# Side-chain changes at the interface of a nanobody and an archaeal glutaredoxin domain

The target was an archaeal glutaredoxin domain-containing protein: MTAKSSEMKSTHAPSVKMYSTPSCVYCNMAKSFFKRNNVKFEEADVASDLKAREEMFRKSGQMGVPVIDVGGKIVIGFDERTLRTLLHLK

The starting binder was a nanobody: QVQLQESGGGLVQAGGSLRLSCAASGTTISNRDAGWYRQAPGKERELVAGIYTDGGTAYADSVKGRFTISRDNAKNTVYLQMNSLKPEDTAVYYCAVSREEGVFSRDDVAYWGQGTQVTVSS

Predicted structure:
């Protein structure tokens, strides 16, 4: 089932949540990367959402952005190579 | 030159309290994120508490409700009030201040203090 195989890859695509701020250069680069590769992502602004800020701290042990949660795997900063691997790109 | 001087560590009985201080010189901490880290023997250094330039705070689950981070901008000093101390809180505690100004610096870690030993006996 070719369509089923493609659909299975799509349905197994890991969730993506990015902790960011509007002024964060590397966060904006990460967003551009996600858009170019048709990756759906949820974004949390840790400058205005204090619950998300605490969540980022707990998940990453980091105070700074970006922090990217790919299916429970935490990527610190915009690490394109690691993200491509985790997102099964190319 | 930026220097961070920690003080306030020592030996304390379980259930006791200590207040750590981190006095900064050579930079102003009011526009920088700051944090307290700790490293127990054989373990990786971990972020225990952070304070952001906007005054927001965050805590590791293991210390939430017992530790309080604060900052006195006039004294250029960061504090960690540690209450209800447990033997598992035994570690060298390090102060860190972000190298870049502003919130949410990453990977440009920090200026670091020399560390101060906290030992909690049962």
């Amino acid at each position: 089932m070719t369509a089923k195989s493609s659909e299975m890859k799509s349905t197994h695509a890991p969730s993506v949540k990015m902790y960011s701020t509007p002024s964060c250069v590397y966060c904006n680069m990460a967003k551009s990367f996600f858009k170019r590769n048709n990756v759906k992502f949820e974004e949390a602004d840790v400058a205005s959402d204090l619950k998300a800020r605490e969540e980022m701290f707990r998940k990453s042990g980091q105070m700074g952005v970006p922090v990217i949660d790919v299916g429970g795997k935490i990527v610190i900063g915009f690490d394109e190579r690691t993200l491509r691997t985790l997102l099964h790109l190319k | 030159q930026v220097q961070l001087q920690e003080s306030g560590g020592g030996l304390v009985q379980a259930g006791g309290s200590l207040r750590l201080s981190c006095a900064a010189s050579g930079t102003t901490i009011s526009n920088r994120d700051a944090g307290w880290y700790r490293q127990a023997p054989g373990k990786e250094r971990e972020l225990v508490a952070g304070i952001y330039t906007d005054g927001g705070t965050a805590y590791a689950d293991s210390v939430k409700g017992r530790f309080t981070i604060s900052r006195d901008n006039a004294k250029n000093t960061v504090y960690l009030q540690m209450n209800s101390l447990k033997p598992e809180d035994t570690a060298v505690y390090y102060c860190a201040v972000s190298r870049e100004e502003g919130v949410f610096s990453r990977d440009d870690v920090a200026y670091w203090g020399q560390g101060t030993q906290v030992t909690v006996s049962s």

The nanobody's CDR2 and neighbouring framework faced the target helix bearing R53, E54 and F57, along with M63 in the following loop. CDR3 reached from target A47 across G64 and V65 to I76 and G77. Both chains are numbered sequentially, without an antibody numbering scheme.

All structures and binding effects described here were predicted, and none was measured. Each variant was compared with its parent, the best design up to that point.

## The M63 loop and the F57 helix

The first variant combined G50V in CDR2 with R106L in CDR3. G50 had grazed target F57 and M63, while R106 lay against I76 and G77. The pair ranked far lower, and no reliable binding mode emerged. Valine may have crowded a space suited to glycine, although the loss of arginine could also have contributed.

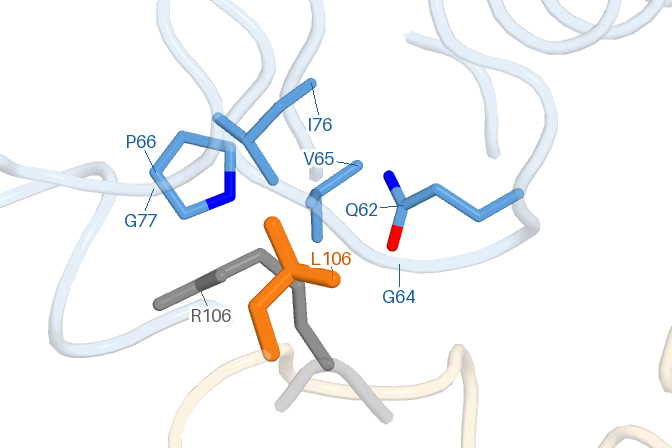
R106L near target I76 and G77, with the old side chain gray, the new one orange and target residues blue. These views use one predicted model apiece and draw its polar contacts as dashes; the text goes by what most predictions agree on, which may be fewer bonds.

G35Q and F104W came next. G35, in CDR1, had only brushed target M63, whereas F104 touched T21, V46, A47, R53 and G64 and made a backbone hydrogen bond to V65. This variant ranked lower. Q35 reached M63, but W104 lost A47, G64 and the hydrogen bond, which passed to binder R106. The larger ring possibly fitted less well.

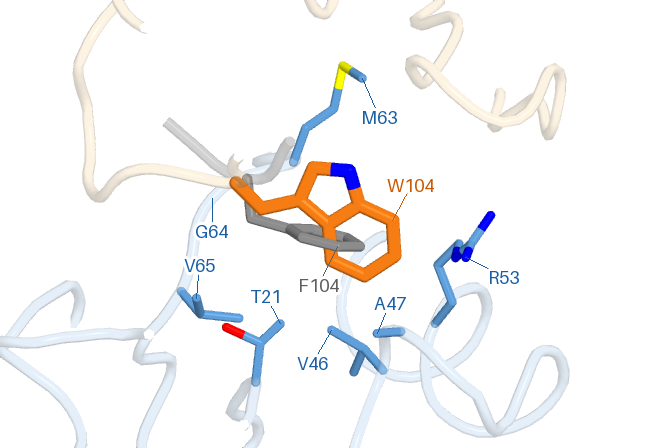
F104W among target T21, V46, A47 and R53.

In CDR2, G56S replaced a glycine at the edge of target R53, and A58Y an alanine resting on F57. The ranking fell, and the complex could not be modelled with confidence. Tyrosine may have been too bulky, or serine may have restricted the loop's backbone.

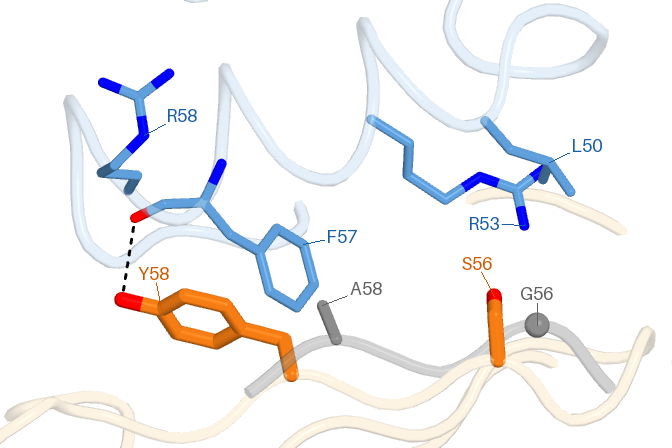
A58Y and G56S near target R53 and F57.

A58V altered the same contact with F57 and was paired with D108Y, at a CDR3 position with no consistent target contact. Together they ranked higher and were carried forward. V58 stayed against F57, Y108 just reached target Y26, and binder L47 lost Q62. A little more hydrophobic surface plausibly helped, though the two contributions could not be separated.

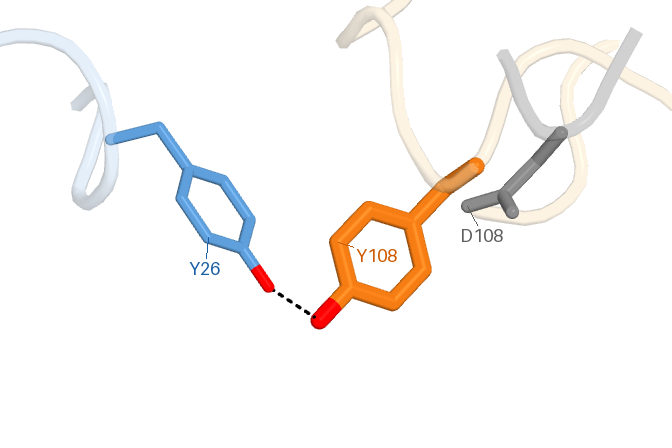
D108Y beside target Y26.

## CDR3 and its neighbouring contacts

S105F and R106W replaced a serine that skimmed target G64 and V65 and an arginine then touching G77. The ranking was essentially unchanged, so the parent stayed. W106 met I76 and G77, and binder F104 regained A47, but F105 only grazed G64. The added rings apparently offered no net benefit.

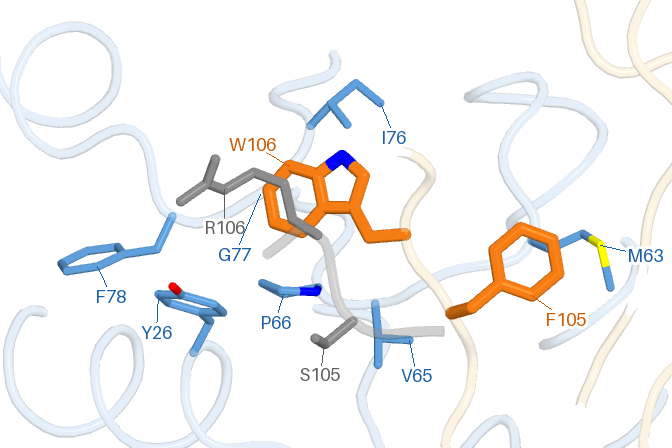
R106W and S105F near target Y26, I76 and G77, with the old binder superimposed on the new pose.

V103F enlarged a residue that had rested on target G64. It ranked higher and became the parent. F103 lay against A47 and R53, while neighbouring F104 gained A47, M56 and V65. The ring probably covered more nonpolar surface, including the arginine's aliphatic stem, and helped seat its neighbour.

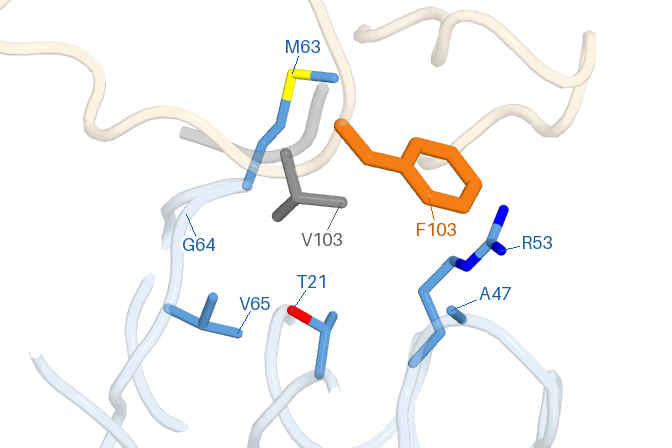
V103F near target A47, R53 and G64.

D54Q and D107Y replaced two aspartates, the first salt-bridged to target R53 and the second marginally touching Q62. This variant ranked far lower. The binder shifted, leaving Q54 against A47 and Y107 just reaching I76. Binder A60 gained F57, but F104 lost T21, V46 and A47. Loss of the charge pair was a likely cause, although it was not tested alone.

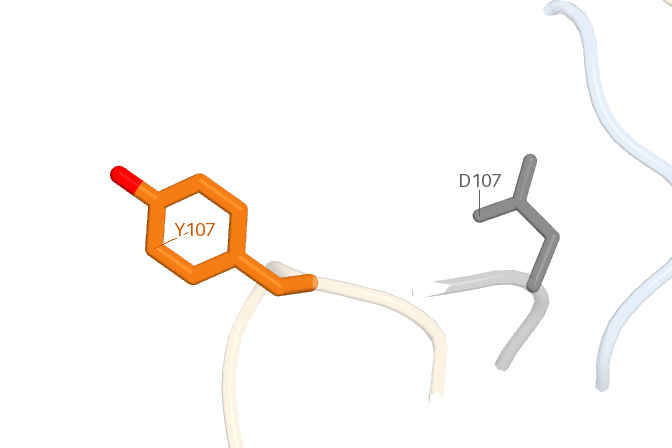
D107Y, with the old binder superimposed on the new pose and no target residue close enough to draw.

In CDR1, D33F exchanged an aspartate lying against target M63 for an aromatic ring. The result ranked lower. F33 still touched M63, but binder F104 lost M56 and V65, and binder K64 approached the similarly charged target R58. Phenylalanine usually pairs well with methionine, yet here its bulk seemed to disturb other contacts.

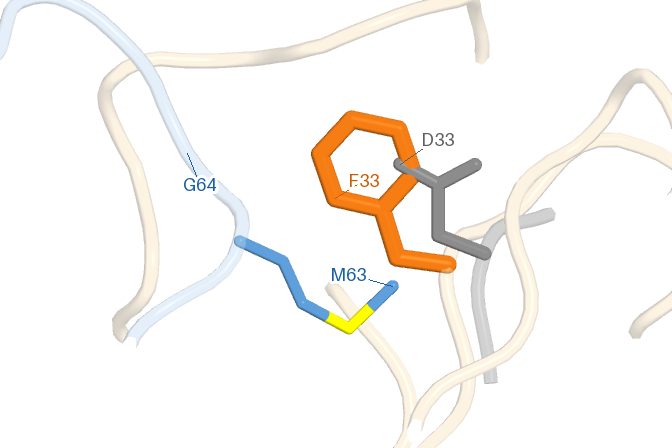
D33F beside target M63 and G64.

F103W and S105Y changed the ring that met target A47 and R53 and the serine bordering G64. They ranked about level with the parent and were not kept. In a shifted pose, W103 met V65, Y105 met Y26, and binder Y108 reached M63 and G64. F104 gave up T21, V46 and A47, so gains and losses may have cancelled.

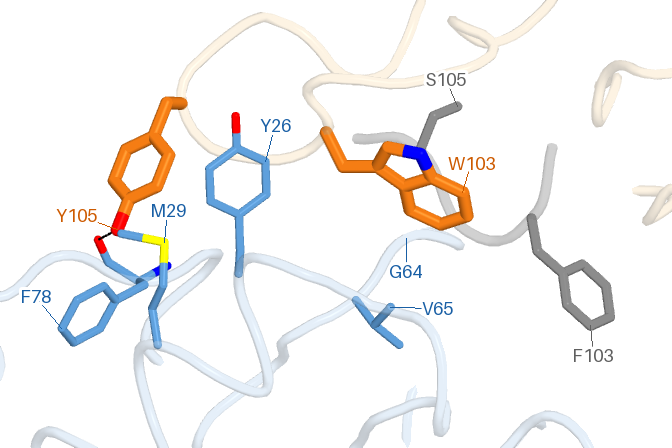
F103W and S105Y near target Y26 and V65, with the old binder superimposed on the new pose.

R106V shortened an arginine that, in this parent, only brushed target G64 and V65. It ranked lower. V106 nevertheless contacted G64, V65 and I76 and formed a backbone hydrogen bond with V65, while binder F104 lost M56. These contacts did not readily explain the decline.

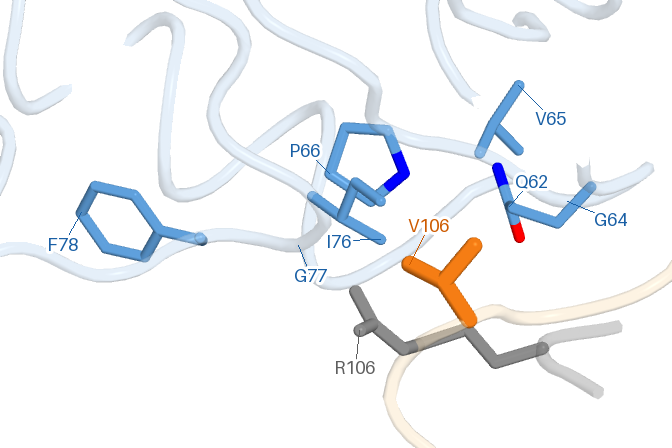
R106V near target G64, V65 and I76.

F103W, again replacing the ring against target A47 and R53, was then combined with Y59T, at a CDR2 position on the fringe of F57. The variant ranked higher, and both mutations were retained. The pose shifted, though the new residues made only light contact, T59 with F57 and W103 with Y26 and V65. Binder F104 left T21, V46 and A47 for Y26, A60 gained F57, and Y108 gained M63.

In this arrangement, binder S105 hydrogen-bonded to the target backbone and R106 formed a salt bridge with D79. The improvement probably came from this reseating, which could not be assigned to either mutation alone.

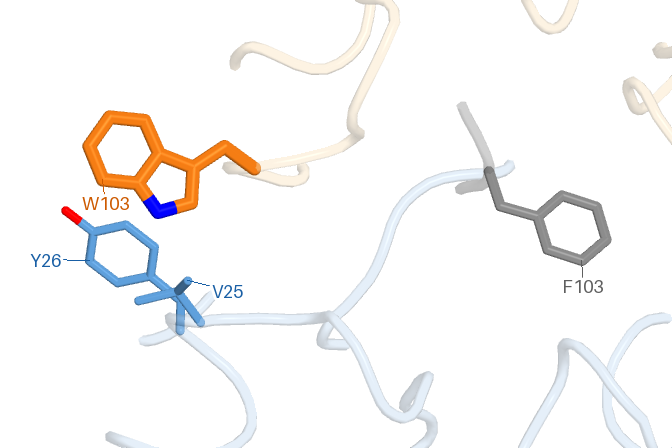
F103W near target V25 and Y26, with the old binder superimposed on the new pose.

## D79 and the contacts around F57 and M63

R106Y replaced the arginine now paired with target D79. The ranking dropped. Y106 lay against Q62 and I76, W103 gained R53, and F104 gained M63 and a backbone hydrogen bond to V65. However, F104 lost Y26, A60 lost F57, and Y108 lost M63. A neutral ring apparently could not hold the arrangement as the salt bridge had.

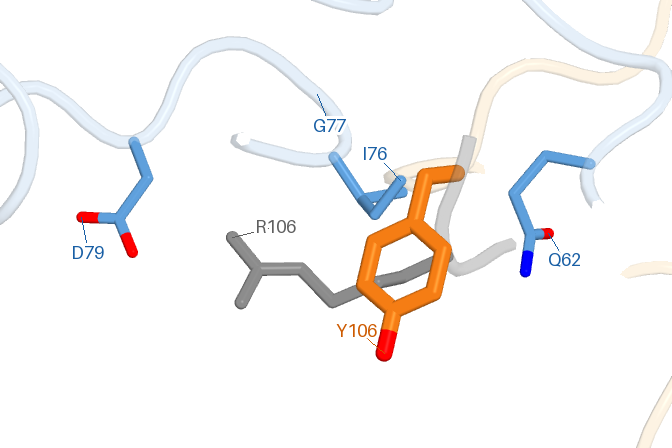
R106Y near target Q62, I76 and D79.

Y52F and V58L both lay in CDR2. Y52 had touched target R53 and M63 and hydrogen-bonded to the M63 backbone, while V58 rested on F57. This combination ranked below the parent. F52 kept the packing but lacked the hydroxyl for the bond. L58 touched E54 as well as F57, and binder A60 lost F57. Either the missing bond or the larger leucine could have been responsible.

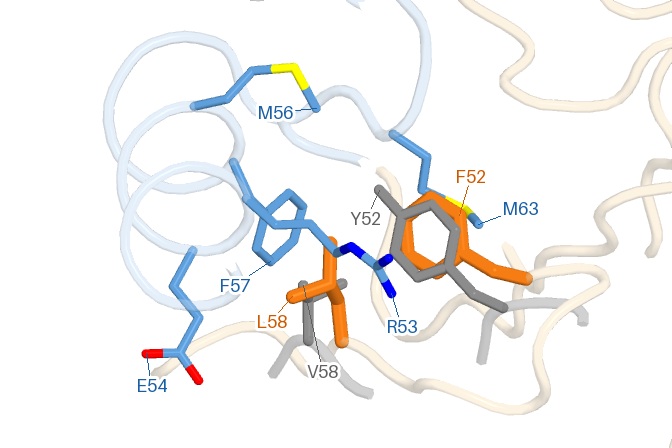
V58L and Y52F near target R53, E54, F57 and M63.

V58K and T59M changed the valine against target F57 and the threonine at its margin. The variant ranked far lower and yielded no dependable pose. A long, charged lysine may have been poorly suited to this compact hydrophobic contact, though methionine's role remained unknown.

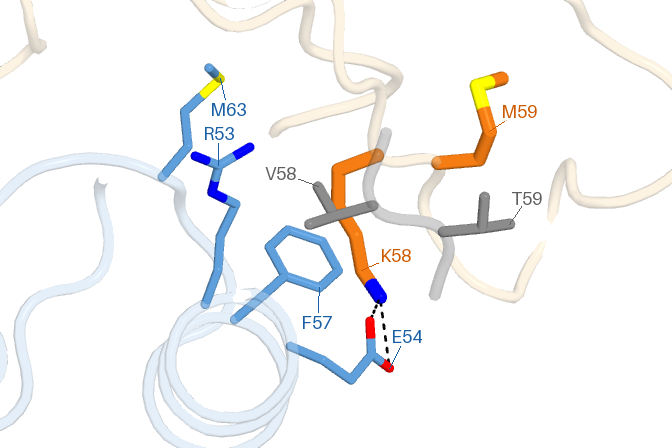
V58K and T59M near target E54 and F57.

R106P placed proline at the position salt-bridged to target D79. It ranked lower. P106 only skimmed V65, while binder F104 lost Y26 and Y108 lost M63. Both contacts had also disappeared with tyrosine, suggesting that the charge pair helped position CDR3.

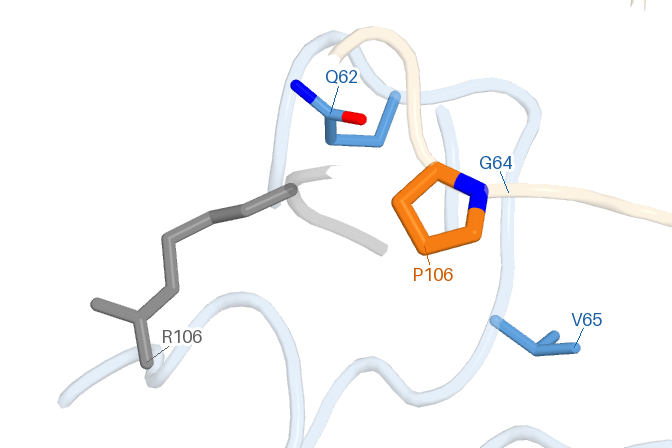
R106P near target Q62, G64 and V65, with the old binder superimposed on the new pose.

A34R lengthened a CDR1 residue that had scarcely reached target M63. A lower ranking followed. R34 was equally peripheral, and binder A60 lost F57. The contacts offered little explanation, but arginine may have been hard to accommodate within the nanobody itself.

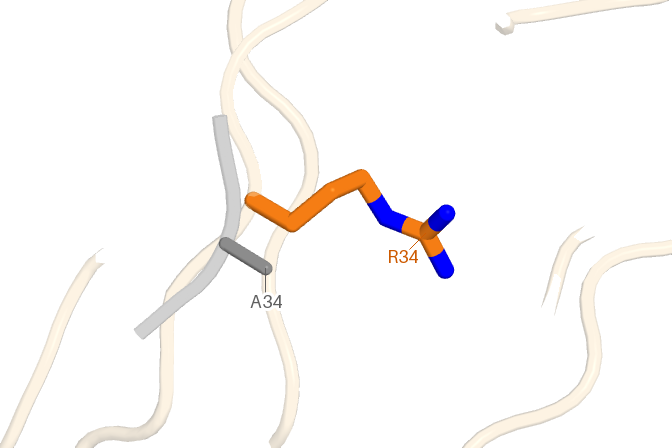
A34R, with no target residue close enough to draw.

Y52L and S105L replaced two hydroxyl-bearing residues. Y52 touched target R53 and M63 and bonded to the M63 backbone; S105 bonded to the backbone of G64, V65 and P66 and touched I76. The pair ranked far lower, with no trustworthy complex predicted. Leucine side chains cannot form these hydrogen bonds, which probably left the target loop poorly anchored.

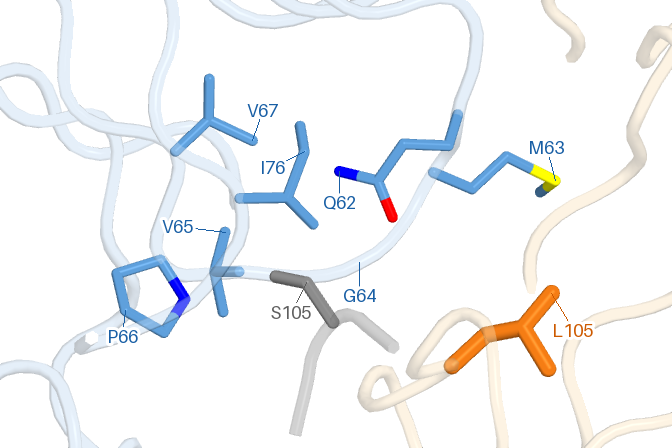
S105L near target G64, V65, P66 and I76, with the variant superimposed on the earlier design's pose.

## The interface as a whole

The best design carried A58V, Y59T, V103W (by way of phenylalanine) and D108Y. It ranked far higher than the starting nanobody, and its interface was predicted with moderate confidence.

Its sequence was: QVQLQESGGGLVQAGGSLRLSCAASGTTISNRDAGWYRQAPGKERELVAGIYTDGGTVTADSVKGRFTISRDNAKNTVYLQMNSLKPEDTAVYYCAVSREEGWFSRDYVAYWGQGTQVTVSS

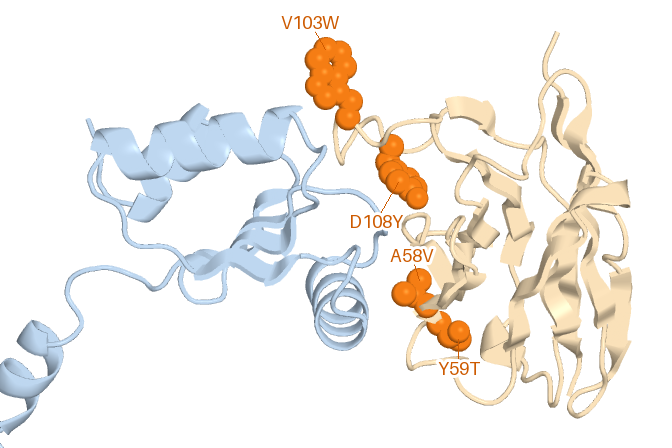
The final complex, with the target pale blue, the binder pale orange and side chains differing from the start as orange spheres.

The predictions favored a binder that surrounded target F57 with modest hydrophobic side chains (L47, V58 and A60) and enclosed M63 with D33, L47, Y52 and Y108. They favored an aromatic residue at 103 and, in the final pose, F104 against target Y26. Polar anchors completed the site: the hydroxyls of Y52 and S105 met the target loop's backbone, while binder D54, K64 and R106 paired with target R53, E54 and D79, respectively.

The clearest changes to avoid, each tested alone, were phenylalanine at 33, arginine at 34, and valine, tyrosine or proline at 106. Paired mutations gave less direct evidence against enlarging G50, exceeding valine's size at 58, neutralizing D54, or removing the hydroxyls at 52 and 105. In these models, extra hydrophobic contact did not make up for lost polar anchors.